Side-chain swaps in a minibinder against ribosomal protein uL23

How does a small helical protein grip a surface where greasy side chains are interspersed with charges and exposed backbone? Covering the nonpolar parts can pay well, but any polar group buried along the way loses its water and needs a new partner. That was the problem at this site on bacterial uL23, a protein of the large ribosomal subunit.

Target sequence: MDPYTIVKYPLITEKSTLLGADNQYVFEVDTKANKVEIAKAVSTIFKVDVDKVRTLNVKPEQRPFGSRARKRKARKKAIVTLKAGHKIDLAI

Starting binder sequence: SSVKEEVRELIIELEALAEELDDENKKINAKIMIFFLKKYPKRENVKQVIKEARIFIKQIRRLLAKKQ

Predicted structure:
Amino acid sequence: MDPYTIVKYPLITEKSTLLGADNQYVFEVDTKANKVEIAKAVSTIFKVDVDKVRTLNVKPEQRPFGSRARKRKARKKAIVTLKAGHKIDLAI
Amino acid sequence: SSVKEEVRELIIELEALAEELDDENKKINAKIMIFFLKKYPKRENVKQVIKEARIFIKQIRRLLAKKQ
């Protein structure tokens, strides 16, 4: 499976940036990807060893009263912890 | 302007801002964002990548303005 189908884009907020001190990074990921697939994808993309992955399922947002409630696409976030001594090194 | 041009402009801006950052974690996050912008210029999620990039740029600019 294409690693970029699994790992969609980074989620960079003030809070998620603080996780970088603990070697942790947050990504939007495919909703059908499991922790093993996410770890493999991150390892492939960034050439790093992954220690663990935590996932969070984001519930679809509902519309305010006065319109029909519409189901939005479910989203999944992953908090990826890199192995100690590993850091992301991107050739840009 | 097109999505391609918008992505290109964001990459240039992020590269310039990243050089001014002192925080290594913020520099790494800028490099990660640039990486995804370069990989997804025409993919379905490019609009979300652009949105995330603009939020991050705004945060960086606010930080740098306080240092002056």

The 68-residue binder met the target mainly through its second helix, with its third helix lying against the target's Y9 and I12. Each candidate was made from the best design so far and compared with it. All structures and effects described here were computed, with each outcome reflecting how a model judged the predicted interface, and nothing was measured.

1. The first candidate combined N29H and K39N, both in the second helix. N29 had rested on the target's I12 and hydrogen bonded to its T17, while K39 lay against its Y4. The pair ranked about level with the start and was not kept. H29 gave up the hydrogen bond but packed against target I12, T17 and Y25, and the shorter N39 hardly reached Y4. A gain and a loss may have cancelled, or neither mattered much.

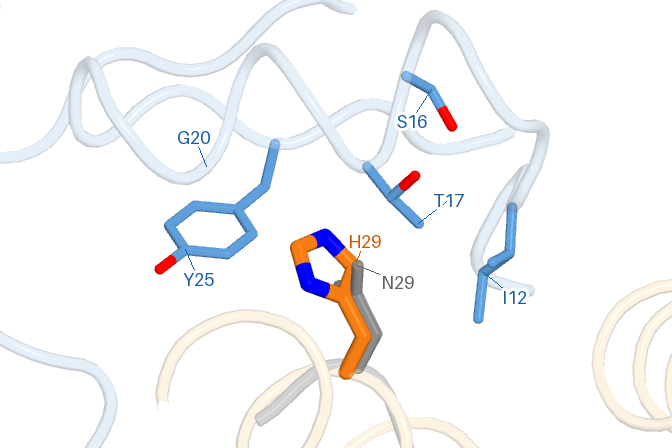
N29H near target I12, T17 and Y25, with the old side chain in gray, the new one in orange and target residues in blue. Only one of the repeated predictions is pictured each time, with dashes for its possible hydrogen bonds; some don't hold up in repeat predictions, and the text doesn't count them.

2. N25L was tried alone, replacing an asparagine in the second helix that touched the target's G20. The ranking hardly moved, so the starting design stayed. Leucine covered target A21 as well as G20, a reasonable match for two residues with little or no side chain. However, binder I32 lost touch with target F46, which may have offset the extra coverage.

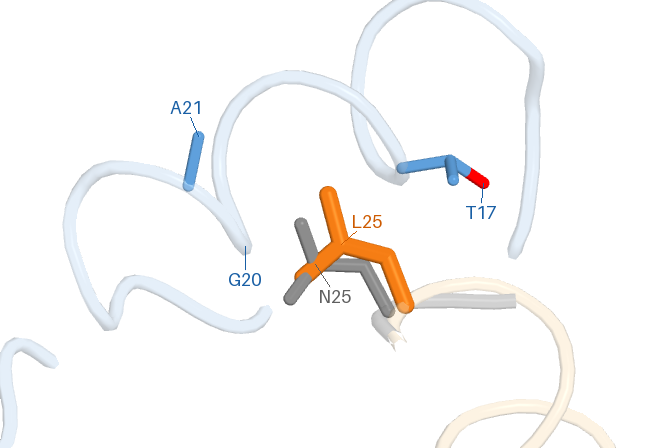
N25L beside target T17, G20 and A21.

3. Next came N25D with F36Y. N25 sat against target G20, and F36 was nestled among target V7, K8, Y9, P10, F27 and F46. This was neither a better nor a poorer predicted binder, and it was set aside. D25 formed a salt bridge with target K87 but also approached the like charge of target D22. Y36 hydrogen bonded to the backbone of V7 and lost F27, while binder N29 lost its bond to T17. The new polar contacts apparently only paid for what was given up.

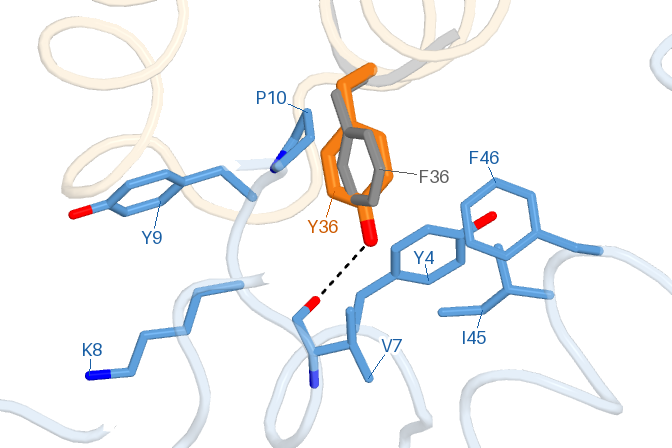
F36Y among target V7, K8, Y9, P10 and F46.

4. V49L lengthened a side chain in the third helix that packed against the target's Y9. It outperformed the start in silico and became the best design so far. L49 had the same partner, and binder N45 now reached target K8. Leucine probably fitted the aromatic ring more snugly, and it also suits a helix better than beta-branched valine does. With only one swap, the credit was unambiguous.

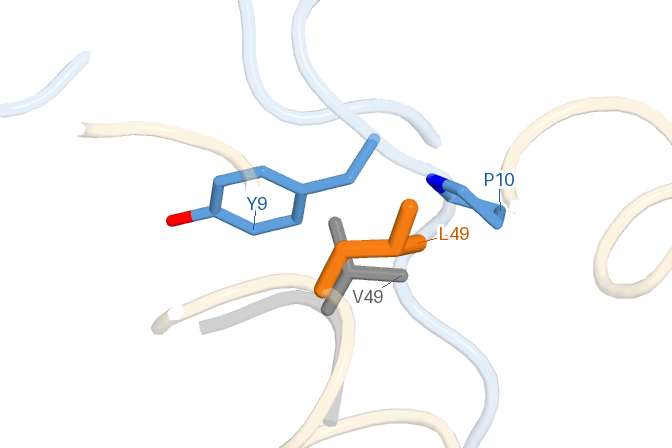
V49L next to target Y9 and P10.

5. I28W and I32L changed positions one turn apart on the second helix. I28 had touched target Y25, and I32 had sat among target P10, Y25, F46 and I88. The candidate ranked worse and was dropped. W28 spread over Y25, I88 and L90, while L32 traded Y25 and I88 for L90, and binder N25 came away from target G20. The bulky indole or the differently branched leucine may have spoiled a close fit, even though both are hydrophobic.

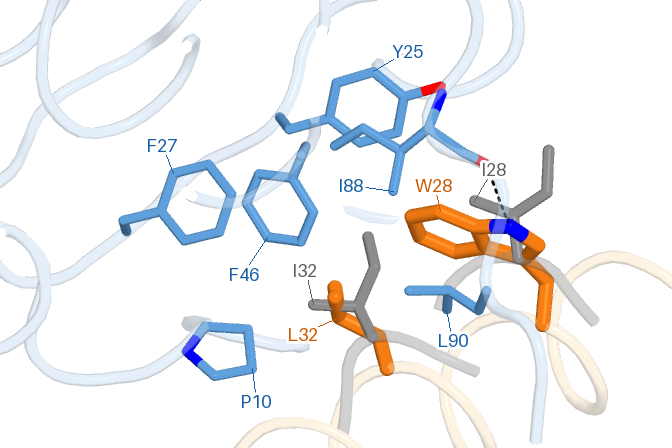
I32L and I28W with target P10, Y25, F46, I88 and L90.

6. I32D was paired with F56L. I32 occupied that same hydrophobic patch, and F56, in the third helix, leaned on target I12. The result was a far poorer predicted binder and was discarded. The model could not place it on the target with confidence, so there were no new contacts to read. The likelier culprit was the aspartate, since stripping water from a carboxylate in nonpolar surroundings is costly, but the swaps were not separated.

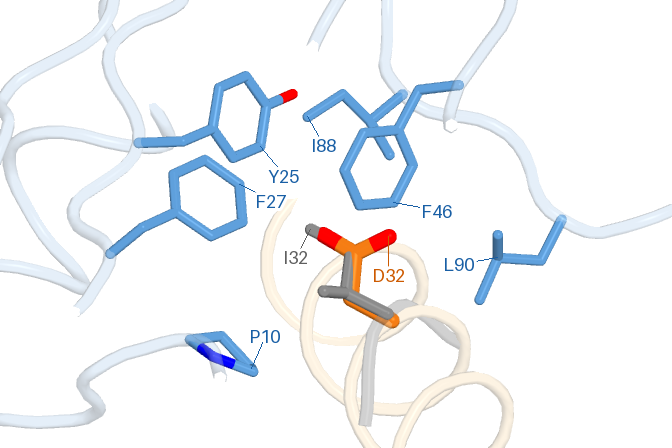
I32D at the site formed by target P10, Y25, F46, I88 and L90.

7. This candidate carried E24P and E52A. E24, in the second helix, had no consistent contact with the target, whereas E52, in the third, packed on target Y9. It underperformed in silico and went no further. P24 still had no steady partner, and A52 only grazed Y9 and P10. Lost coverage of the tyrosine could explain this, as could proline disturbing the helix.

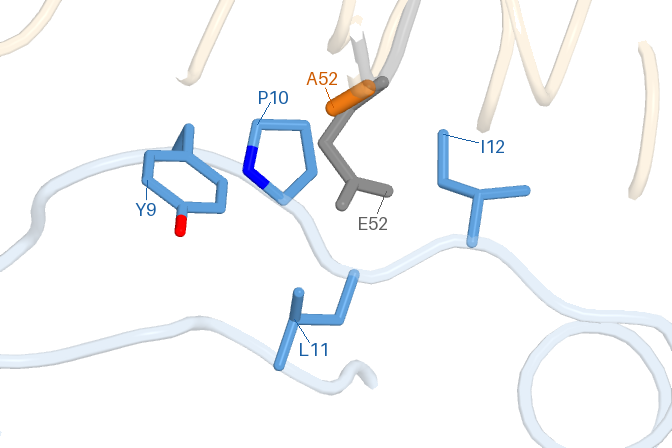
E52A near target Y9, P10 and L11.

8. F36I and F56R replaced two aromatic residues. F36 had contacted target Y4, V7 through P10, F27 and F46, and F56 had contacted target I12. The ranking was essentially unchanged, and neither swap was adopted. I36 retained only Y9, but the binder shifted its pose. R56 kept I12 and hydrogen bonded to the backbone of target P10, while binder N29 bonded to the backbone of target L11. This new arrangement may have compensated for the lost ring packing.

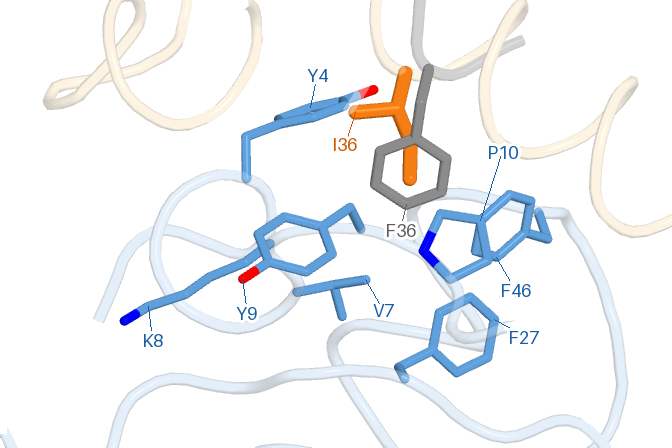
F36I with target Y4, Y9, P10, F27 and F46.

9. K26Y came together with Y40G. K26, in the second helix, only brushed target T17, and Y40 sat in the following loop without a steady target contact. These swaps gave a better predicted binder, and both were carried forward. Y26 packed against T17, G40 remained without a partner, and binder Q59 gained a hydrogen bond to the backbone of target I12. The ring may have covered the threonine better, or glycine may have eased the turn between helices.

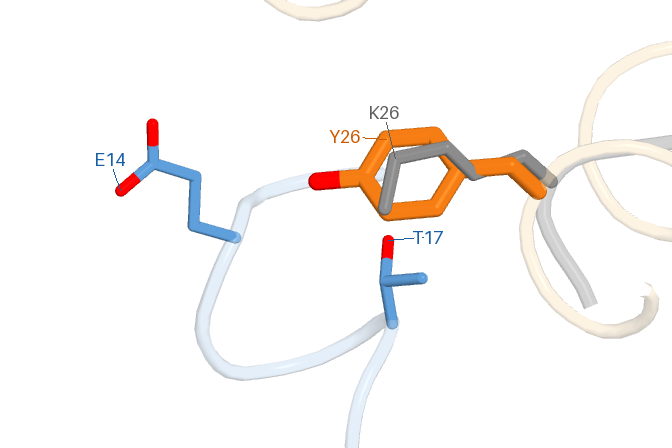
K26Y beside target E14 and T17.

10. F36L was combined with P41E. F36 lay against target V7 through P10, F27 and F46, while the loop residue P41 had no regular partner. The pair ranked worse and was not kept. L36 touched Y4, Y9, P10 and F46 but missed V7, K8 and F27. Binder R43 gained hydrogen bonds to the target backbone, while binder K42 lost its salt bridge to target D2 and its packing on Y4. Since a smaller residue at 36 had been tolerated in candidate 8, the rearranged loop may have shared the blame.

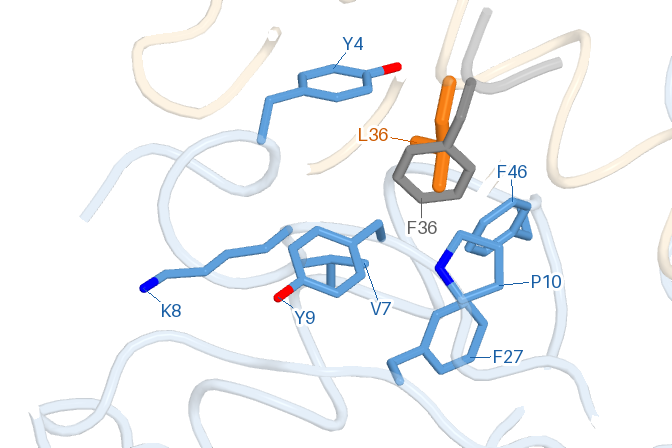
F36L among target Y4, Y9, P10, F27 and F46.

11. N25L returned, now with Q59L. N25 touched target G20, and Q59, in the third helix, packed on target T13 and hydrogen bonded to the backbone of I12 and E14. This candidate ranked better and became the best design so far. L25 covered G20 and A21, and L59 packed against T13 and E14, so those backbone bonds were dispensable. N25L alone had been neutral, which hints that nonpolar packing at 59 helped, although that earlier test used a different background.

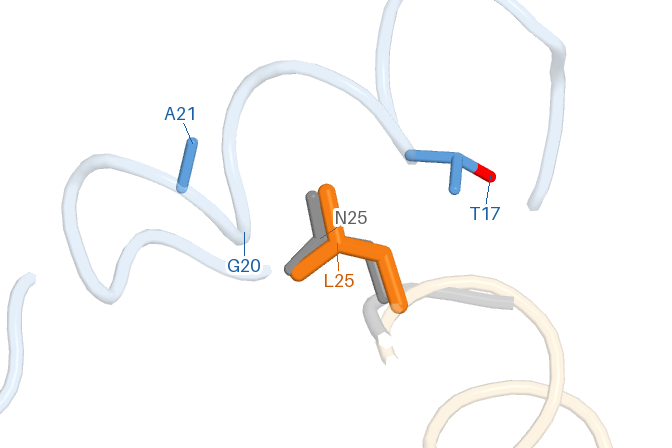
N25L against target G20 and A21, with T17 nearby.

12. N29H was retried alongside Q48G. N29 still touched target I12 and hydrogen bonded to T17, and Q48, in the third helix, lay on target Y9. Together they outperformed the best design so far in silico, and both were retained. H29 packed on target I12, T17 and Y25, while G48 scarcely touched Y9. Elsewhere, binder F36 gained target Y4 and binder I28 lost target Y25. Histidine may have filled its space better, or removing the glutamine may have let the helices settle; neither swap was tested alone.

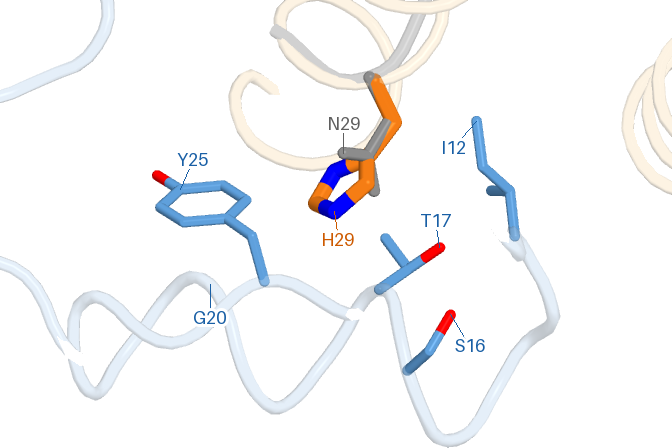
N29H with target I12, S16, T17 and Y25.

13. L25F and Y26R altered neighbors at the start of the second helix. L25 had covered target G20 and A21, and Y26 had rested on target T17. The candidate ranked far worse and was dropped. F25 and R26 kept the same partners, binder E24 gained a salt bridge to target K87, and binder F36 lost target F27. These contacts did not explain so large a fall, though a rigid ring at 25 or a charge at 26 may have fitted poorly.

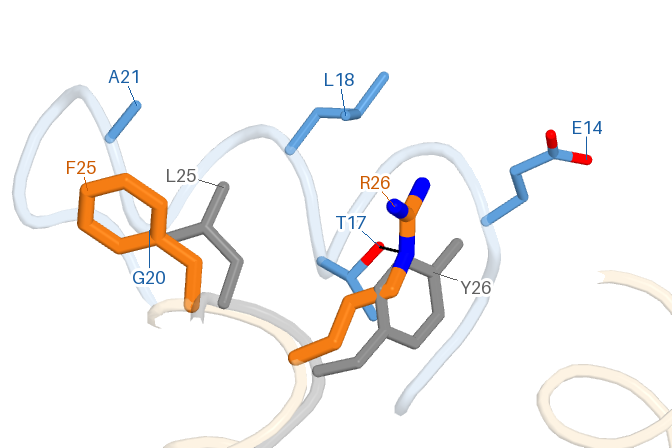
L25F and Y26R near target T17, G20 and A21.

14. K66R changed a residue near the end of the third helix that had no persistent target contact. It made no real difference in silico and was not adopted. R66 formed a salt bridge with target E14, but an exposed ion pair competes with water and probably added little.

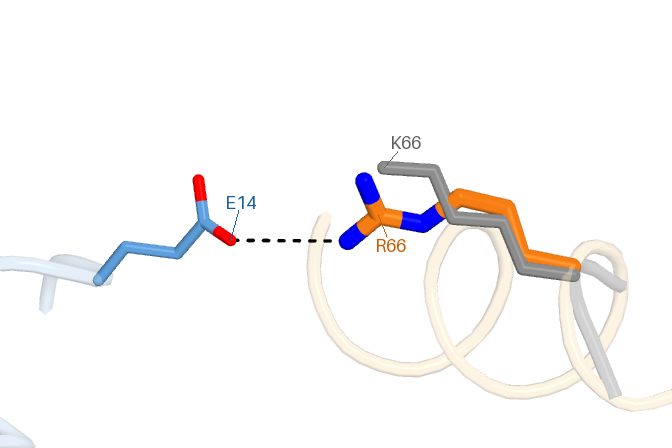
K66R and target E14.

15. K66R was then joined by P41A, in the loop. Neither original residue had a steady partner on the target. The candidate ranked on a par with the best design so far, which stayed in place. A41 barely reached target K8, R66 only skimmed target E14, and binder F36 and K39 both lost target Y4. These peripheral contacts seemed to carry little weight.

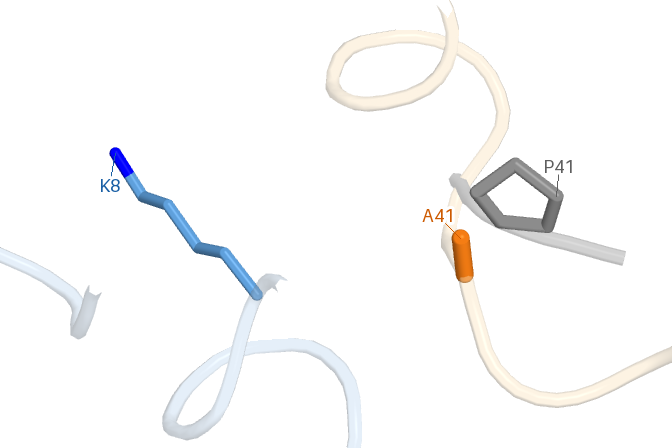
P41A beside target K8.

16. F56N put a small polar side chain where phenylalanine had packed on target I12. Predicted binding was about the same, and F56 was retained. N56 still touched I12, and binder I28 picked up target I88. The ring at 56 therefore appeared unnecessary, which also supported suspecting I32D in candidate 6.

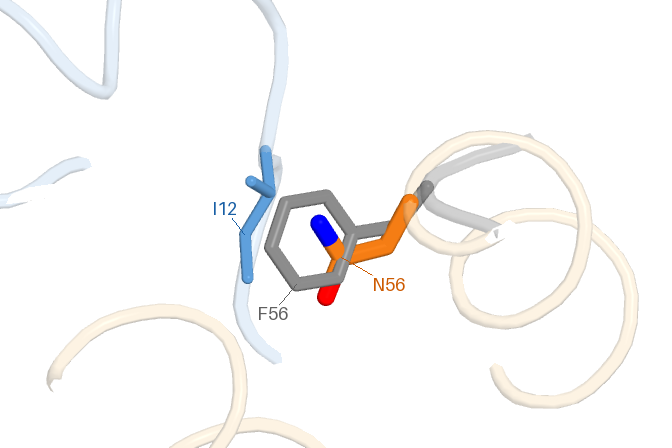
F56N next to target I12.

The best design overall was candidate 12, carrying N25L, K26Y, N29H, Y40G, Q48G, V49L and Q59L. It ranked far better than the start, and its interface was predicted with confidence.

Final binder sequence: SSVKEEVRELIIELEALAEELDDELYKIHAKIMIFFLKKGPKRENVKGLIKEARIFIKLIRRLLAKKQ

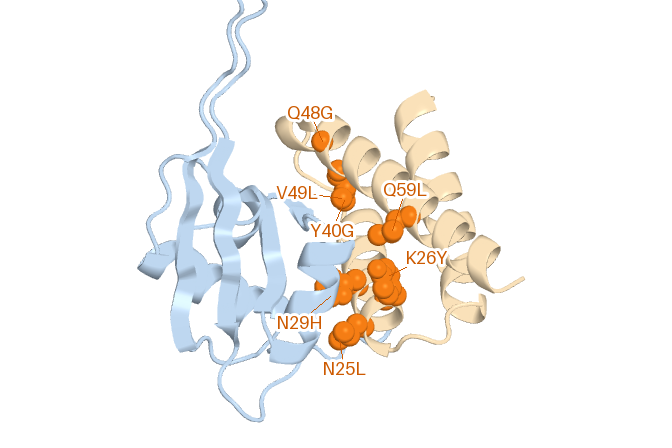
The final complex, with the target in pale blue, the binder in pale orange and the side chains that differ from the start as orange spheres.

For this target, the predictions favored a hydrophobic second helix, with binder I32, M33, F35 and F36 covering the surface around target Y4, P10, Y25, F46 and L90. Isoleucine at 32 looked safest. Phenylalanine at 36 packed broadly, although tyrosine and isoleucine were tolerated in combination with other swaps. Leucine at 49 against target Y9 was the one gain traced to a single swap. Along target I12 to A21, the favored set was leucine at 25 and 59, tyrosine at 26 and histidine at 29, all adopted in paired swaps, as were the glycines at 40 and 48. Position 56 was permissive, and extra salt bridges at the edge brought no evident predicted gain.

The predictions argued most strongly against the pairs that put a charge into the hydrophobic patch at 32, or phenylalanine at 25 beside arginine at 26. They also disfavored tryptophan at 28 with leucine at 32, a helix proline at 24 with alanine at 52, and leucine at 36 with glutamate at 41.